# Side-chain swaps in a nanobody designed against a DUF2811 protein

The target is a DUF2811 domain-containing protein from Nostocaceae.

Target sequence: MNSTQNIFTTLPETLHQSLNTYLEKHPDWDEHRLITAAISLFLLQNADGDRGVSQVYLETLFRCG

Starting nanobody, numbered sequentially along the chain: QVKLEESGGGLVQAGGSLRLSCAASGRSFDGNIMGWFRQTPGKERELVAAIFTFLGILHYADSVKGRFTISRDNAKSTVYLQMNSLKPEDTAVYYCAANDFEELTQYWGPGTQVTVSS

The predicted pose of the binder on its target:
């Protein structure tokens, strides 16, 4: 249904620790959902990728099937 | 807690118009994102339109672009969906939704039925 692309990167240790702490407290979130939302928001705030990015962000936040 | 309630649904003939309203109550909140989703039996809920208050951006699904207009009143506690040139395929339960960006908490209304007869 939705196409996806894999990316590989590393995170600074303190950021990775904070991410894991957040996910432990919020079981309705996972790493994929959180990273997708964060990148979408960053791109929306900087005016890149308006339409496709806003659809991804809304579907990620509202978890529509 | 924030409560959302939709109104304005009903039966209308194809080509007609309806205006949906969504009122937020419980506490004053300037919702970061408010919008409309719709669902037909046996299908997943789909995005229709949304307004990003903090960015001043409007978003429309392709299937409704040019026919539907989302807006928000000056008090920022009510969002509207003006639906023009309605088609039978627009028949669905329409849900108001809001997200509090700081808490990532989503709120949903109970839904209002829109039926478009051919």
């Amino acid at each position: 249904m939705n196409s996806t692309q894999n990316i590989f990167t590393t995170l600074p240790e303190t950021l990775h620790q904070s991410l894991n702490t957040y996910l432990e407290k919020h079981p309705d979130w996972d790493e994929h959902r959180l990273i997708t939302a964060a990148i979408s928001l960053f791109l929306l705030q900087n005016a890149d990728g308006d339409r496709g990015v806003s659809q991804v962000y809304l579907e990620t936040l509202f978890r529509c099937g | 807690q924030v409560k959302l309630e939709e109104s304005g649904g009903g039966l209308v003939q194809a080509g007609g118009s309806l205006r949906l309203s969504c009122a937020a109550s419980g506490r004053s909140f300037d919702g970061n994102i408010m919008g409309w989703f719709r669902q037909t039996p046996g299908k997943e809920r789909e995005l229709v339109a949304a307004i990003f208050t903090f960015l001043g951006i409007l978003h429309y699904a392709d299937s409704v672009k040019g026919r539907f207009t989302i807006s928000r009143d000056n008090a920022k506690s009510t969002v509207y969906l003006q639906m023009n040139s309605l088609k039978p395929e627009d028949t669905a339960v329409y849900y108001c939704a809001a997200n509090d960006f700081e808490e990532l908490t989503q709120y949903w209304g109970p839904g209002t039925q829109v039926t478009v007869s051919s």

All structures and outcomes here are computed predictions, and none is measured in an experiment.

## The three CDRs and the target's helical surface

Trial 1 applies H59D/N99I to the starting design, the initial baseline, and comes out behind in the prediction. In the baseline, CDR2 residue H59 lies against the target's R51, S54, Q55 and L58 and hydrogen bonds to S54, while CDR3 residue N99 meets the target's L61 and F62. The variant cannot be placed reliably, so its contacts are unknown and neither swap can be singled out.

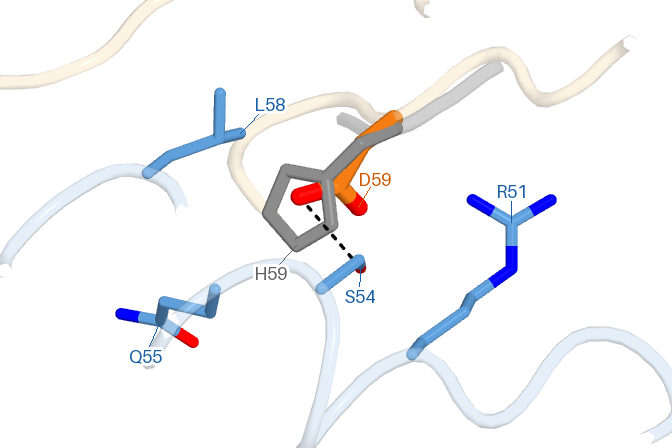
H59D is shown beside target residues R51, S54, Q55 and L58, with the old side chain gray, the new one orange and the target's residues blue. In every panel, a dashed line is a polar contact in that particular model; the discussion ignores those that don't recur across predictions.

Trial 2 makes N99L alone, and the modelled interface is essentially unchanged. Leucine rests against the target's L61 and F62 just as asparagine does. A nonpolar side chain might seem better suited to these neighbours, but this one reaches no new partner, and the baseline keeps N99.

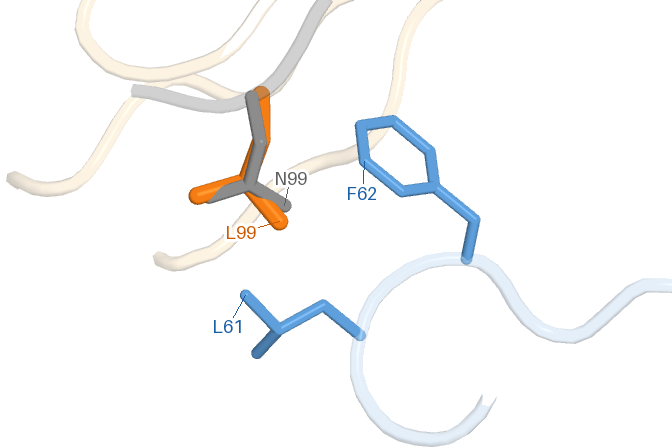
N99L is shown with target residues L61 and F62.

With A50K/F101L, trial 3 is far less likely to bind, by the model. The binder's small A50 in CDR2 sits against the target's L58, whereas F101 in CDR3 only grazes the target's L41 and Y57. No dependable pose emerges for the variant. A long, charged lysine pressed against leucine is a plausible cause, although the two swaps are not separated.

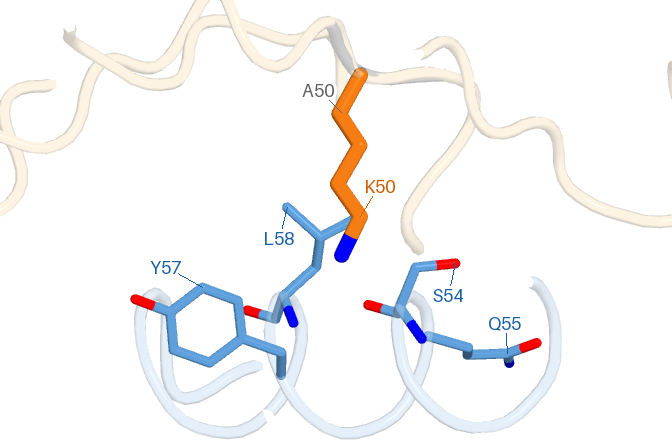
A50K, laid onto the earlier design's pose, is shown with target residues S54, Q55, Y57 and L58.

Trial 4, H59G/N99I, is expected to reduce affinity. Glycine has no side chain to replace the histidine's hydrogen bond to the target's S54 or its cover of L58. The placement is again uncertain, however, and because N99I is also present in trial 1, it could contribute to both results.

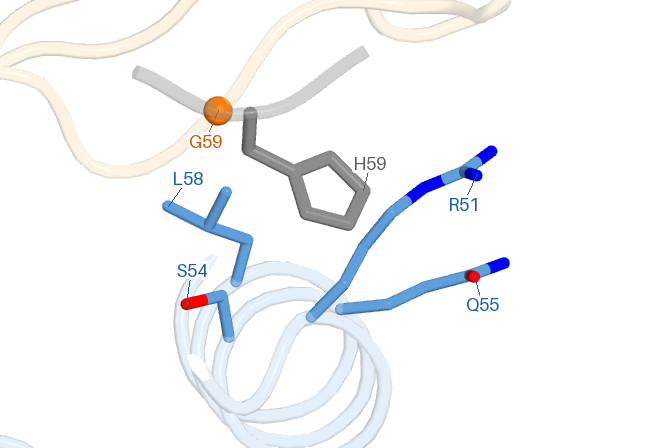
H59G is shown with target residues R51, S54, Q55 and L58.

In trial 5, I33Y causes the modelled interface to deteriorate. CDR1 residue I33 fits against the target's aromatic Y57 and F62, and with tyrosine in its place the model finds no convincing arrangement. The space may be too tight for a large ring tipped with a hydroxyl.

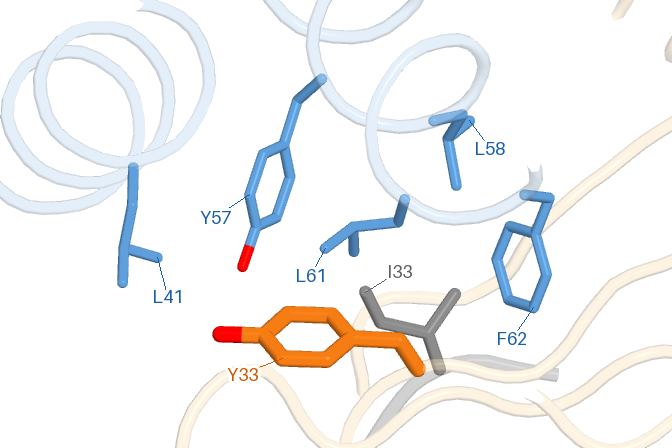
I33Y is shown among target residues L41, Y57, L58, L61 and F62.

Trial 6 tests F101M, which comes out about level in the prediction. The flexible methionine settles against the target's L41, where phenylalanine only brushes L41 and Y57. This position seems not to require a ring, and the starting design remains the baseline.

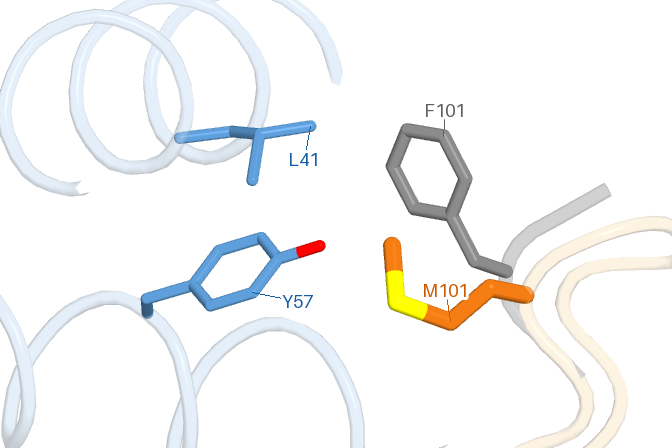
F101M is shown with target residues L41 and Y57.

## CDR3 and the neighbouring loops

Trial 7 introduces L104P, and the modelled interface improves. In CDR3, L104 lies against the target's Y22 and W29, but proline retains only a glancing contact with Y22. Elsewhere, the binder's Q106 gains a hydrogen bond to the target's R33 and a contact with L61, while N99 loosens from the target's L61 and F62. Since the swapped residue itself touches less, the benefit may come from proline restricting the backbone and repositioning the loop. L104P enters the baseline.

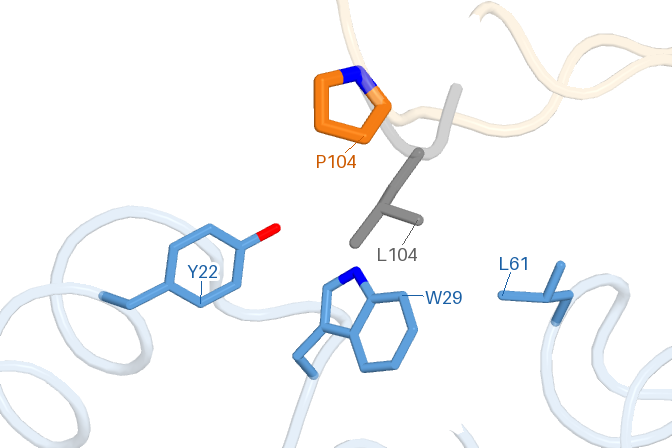
L104P is shown with target residues Y22, W29 and L61.

Trial 8 combines F54W/A97K and is less likely to bind, by the model. In the baseline, F54 in CDR2 contacts the target's L41, and A97 at the base of CDR3 contacts the target's F62. Both swaps add bulk, and lysine would bring charge to an aromatic surface, but without a reliable pose the responsibility stays unresolved.

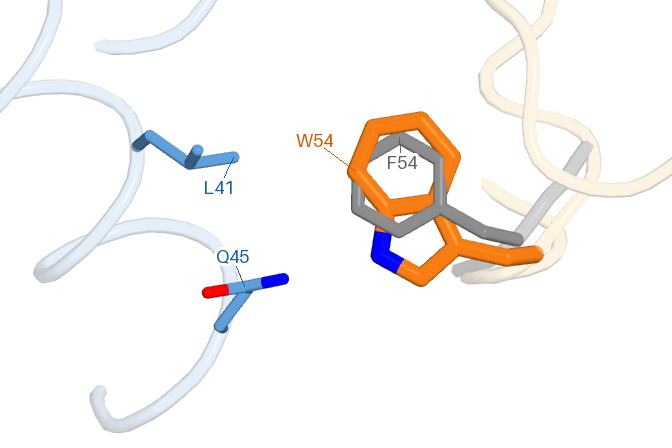
F54W is shown with target residues L41 and Q45.

N32D/N99F, in trial 9, is expected to enhance affinity. CDR1 position 32 makes no consistent target contact as either residue. At position 99, an asparagine that now only skims the target's L61 and F62 becomes a ring lying against both and reaching the target's W29 as well. The binder's F101 also gains contact with the target's L61, and P104 with W29. The binder's Q106 trades its hydrogen bond to R33 for one to the backbone of the target's R63, and F54 leaves the target's L41. A fuller hydrophobic cluster is a reasonable explanation, though a contribution from N32D cannot be excluded. Both swaps are carried forward.

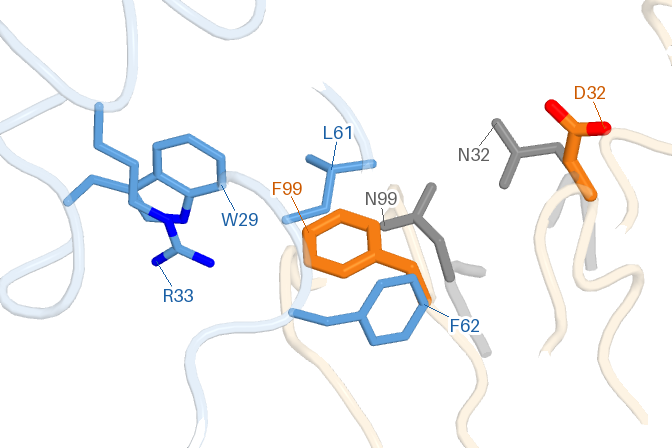
N99F and N32D are shown with target residues W29, R33, L61 and F62.

## CDR2 and the flanks of the hydrophobic cluster

Trial 10, L55Y, falls behind the baseline in the prediction. The binder's L55 in CDR2 contacts the target's Q45. Tyrosine keeps that contact, adds a hydrogen bond to Q45 and reaches the target's L41, but the binder's F52 loses touch with the target's S54. The local gains do not explain the outcome, though a disturbance of F52 might.

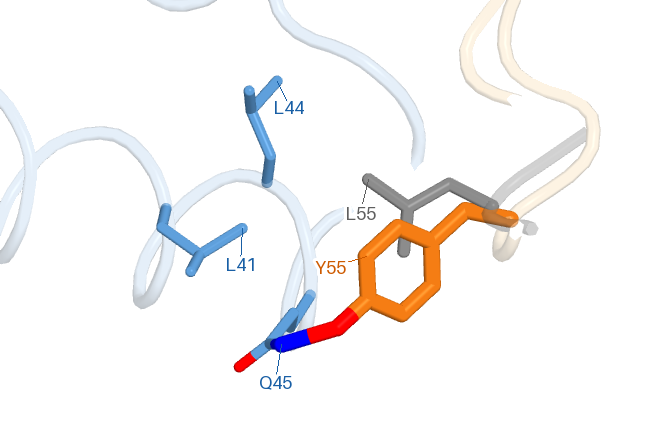
L55Y is shown with target residues L41, L44 and Q45.

The modelled interface deteriorates with L55H/Q106V in trial 11. Histidine hardly reaches the target's Q45, and valine stays against the target's F62 but cannot make glutamine's hydrogen bond to the R63 backbone. The binder's R45, F52 and F101 also lose contact with the target's C64, S54 and L61, respectively. Either swap could account for the decline.

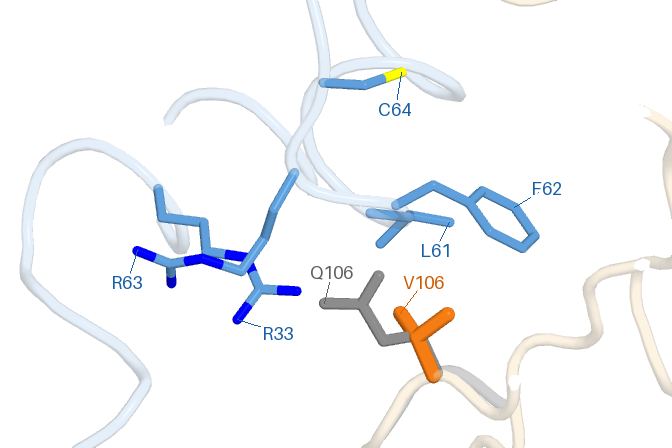
Q106V is shown with target residues R33, L61, F62, R63 and C64.

Trial 12 makes I33V/F99L and is expected to reduce affinity sharply. Both side chains shrink: valine keeps the target's F62 but loses Y57, and leucine keeps the target's L61 and F62 but loses W29. The binder's F101 shifts from the target's L61 to L41. The result is consistent with a cluster that needs to be well filled, although the cost cannot be divided between the swaps.

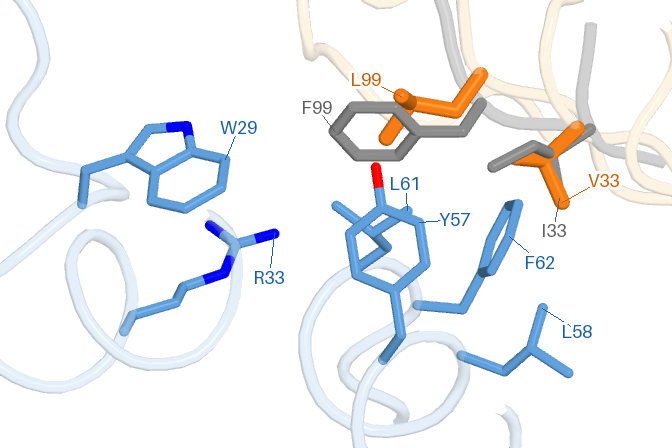
F99L and I33V are shown with target residues W29, R33, Y57, L58, L61 and F62.

With H59K alone, trial 13 is less likely to bind, by the model. Lysine still contacts the target's Q55 and L58, but histidine's hydrogen bond to S54 gives way to one with the backbone of R51. The binder's Y60 loses its backbone hydrogen bond to that arginine, and the binder's K65 now lies close to it, like charge beside like. The target's L44 also passes from the binder's F52 to L55. Histidine appears to fit this polar patch better, as the earlier swaps at position 59 suggest less directly.

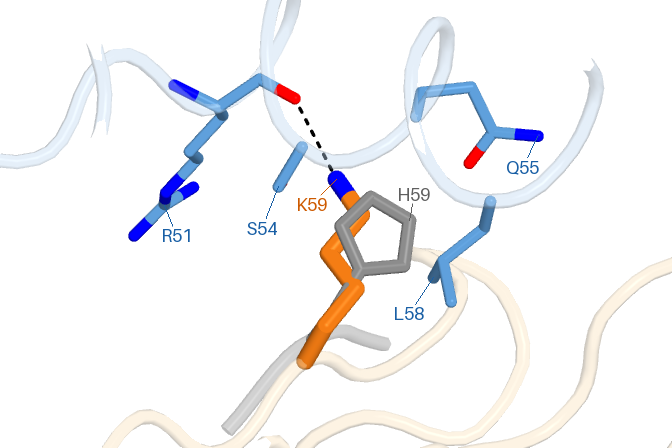
H59K is shown with target residues R51, S54, Q55 and L58.

## The base and middle of CDR3

Trial 14, A97G, comes out ahead in the prediction. Removing the methyl group leaves only a faint contact with the target's F62. Meanwhile, the binder's P104 gains a backbone hydrogen bond to the target's W29, and framework residue L47 reaches the target's Q55. Against this, Q106 loses its hydrogen bond to the target's R63, H59 leaves the target's R51 as K65 approaches it, and the binder's R45 leaves C64. Extra room near F62, or glycine's flexibility, may let the partners settle more comfortably. A97G joins the baseline.

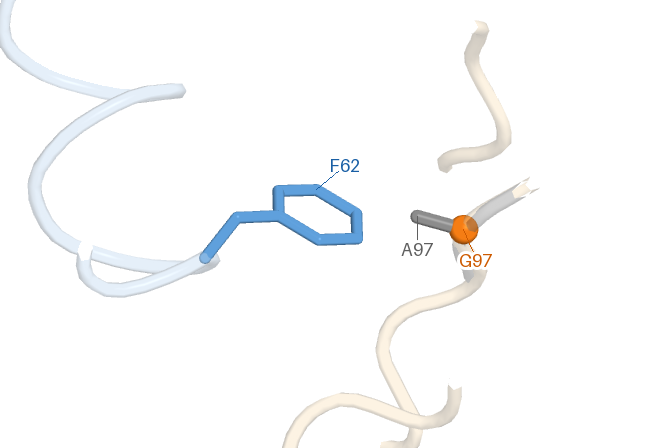
A97G is shown with target residue F62.

Trial 15 pairs I33V/P104K, and the modelled interface deteriorates. Valine touches the target's F62, as isoleucine does in this baseline, and lysine preserves both the contact and the backbone hydrogen bond with the target's W29. Only the binder's L47 loses a partner, the target's Q55, so the contacts explain little. Looser filling at position 33 and the loss of proline's rigidity are both possible causes.

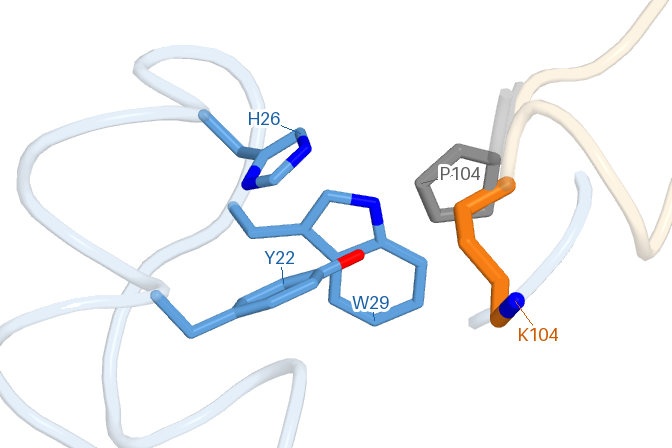
P104K is shown with target residues Y22, H26 and W29.

In trial 16, F101W is expected to leave affinity about the same. Phenylalanine contacts the target's L61, while tryptophan also reaches W29 and Y57 and hydrogen bonds to the latter. The binder's H59 and P104 gain contact with the target's R51 and H26, respectively. These additions bring no clear predicted benefit, and the baseline retains F101.

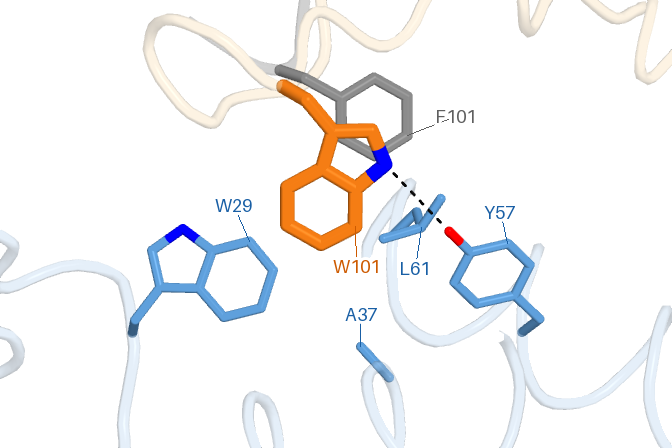
F101W is shown with target residues W29, A37, Y57 and L61.

A98I puts trial 17 behind in the prediction. Alanine and isoleucine alike only graze the target's F62, and the binder's F54 and H59 even gain contact with the target's L41 and R51. The contacts therefore do not account for the result; a branched side chain may instead strain the base of CDR3.

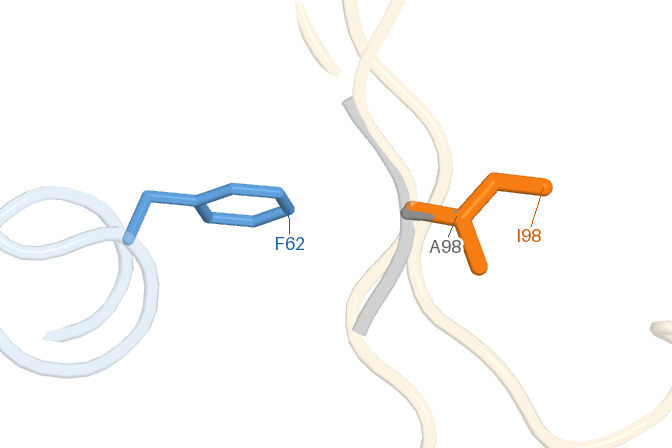
A98I is shown with target residue F62.

Trial 18, G97Y, is much less likely to bind, by the model. A bulky ring replaces a glycine that just brushes the target's F62, and the complex can no longer be placed with confidence. Crowding is the likely reason, in keeping with glycine's advantage over alanine and the decline of the variant containing A97K.

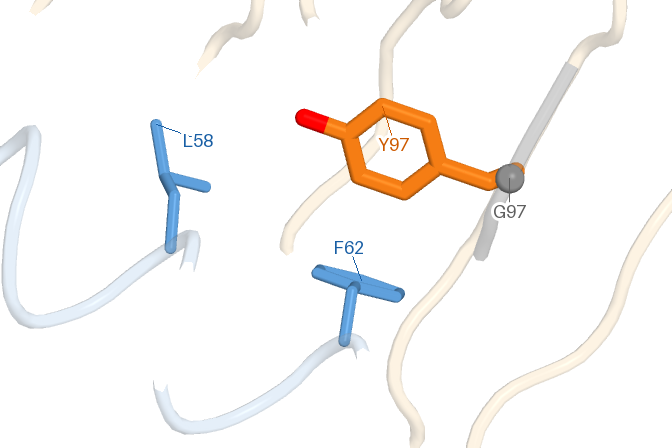
G97Y is shown with target residues L58 and F62.

## The interface as a whole

The best design is that of trial 14, carrying N32D/A97G/N99F/L104P. It comes out far ahead of the start in the prediction, although its modelled interface is only moderately confident.

Final sequence: QVKLEESGGGLVQAGGSLRLSCAASGRSFDGDIMGWFRQTPGKERELVAAIFTFLGILHYADSVKGRFTISRDNAKSTVYLQMNSLKPEDTAVYYCGAFDFEEPTQYWGPGTQVTVSS

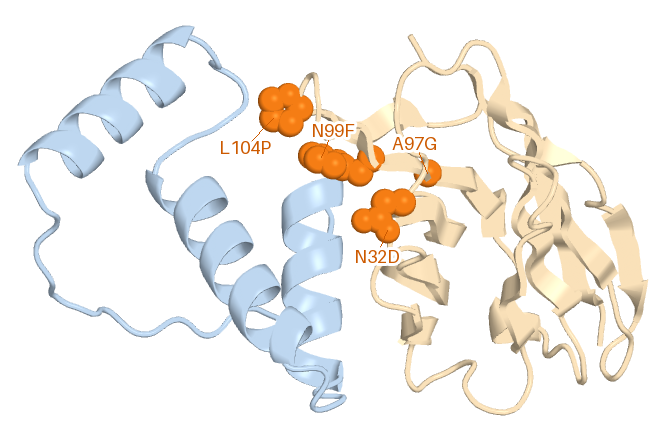
The whole final complex is shown with the target pale blue, the binder pale orange and the side chains that differ from the start as orange spheres.

The predictions favor a close hydrophobic fit around the target's helical L58, L61 and F62, extending to W29 in a loop. The binder's L47, A50 and F52 cover L58, while I33, F37, F99, Q106 and W108 surround F62. Within CDR3, the preferred pattern is glycine at 97, a small residue at 98 and proline at 104, together with an aromatic ring at 99 that spans W29, L61 and F62, though that ring is only tested alongside other swaps. Position 101 is tolerant, accepting methionine or tryptophan in place of phenylalanine.

Towards the edge, the predictions favor keeping the binder's I33 and L55, and H59 with its hydrogen bond to the target's S54. They disfavor bulk at binder positions 33, 97 and 98, and lysine at 59 beside the target's R51. More tentatively, they also disfavor lysine at 50 or 97, where charge would meet the target's hydrophobic surface. Added contacts alone do not ensure a better predicted interface, and leaving room near the target's F62 can help.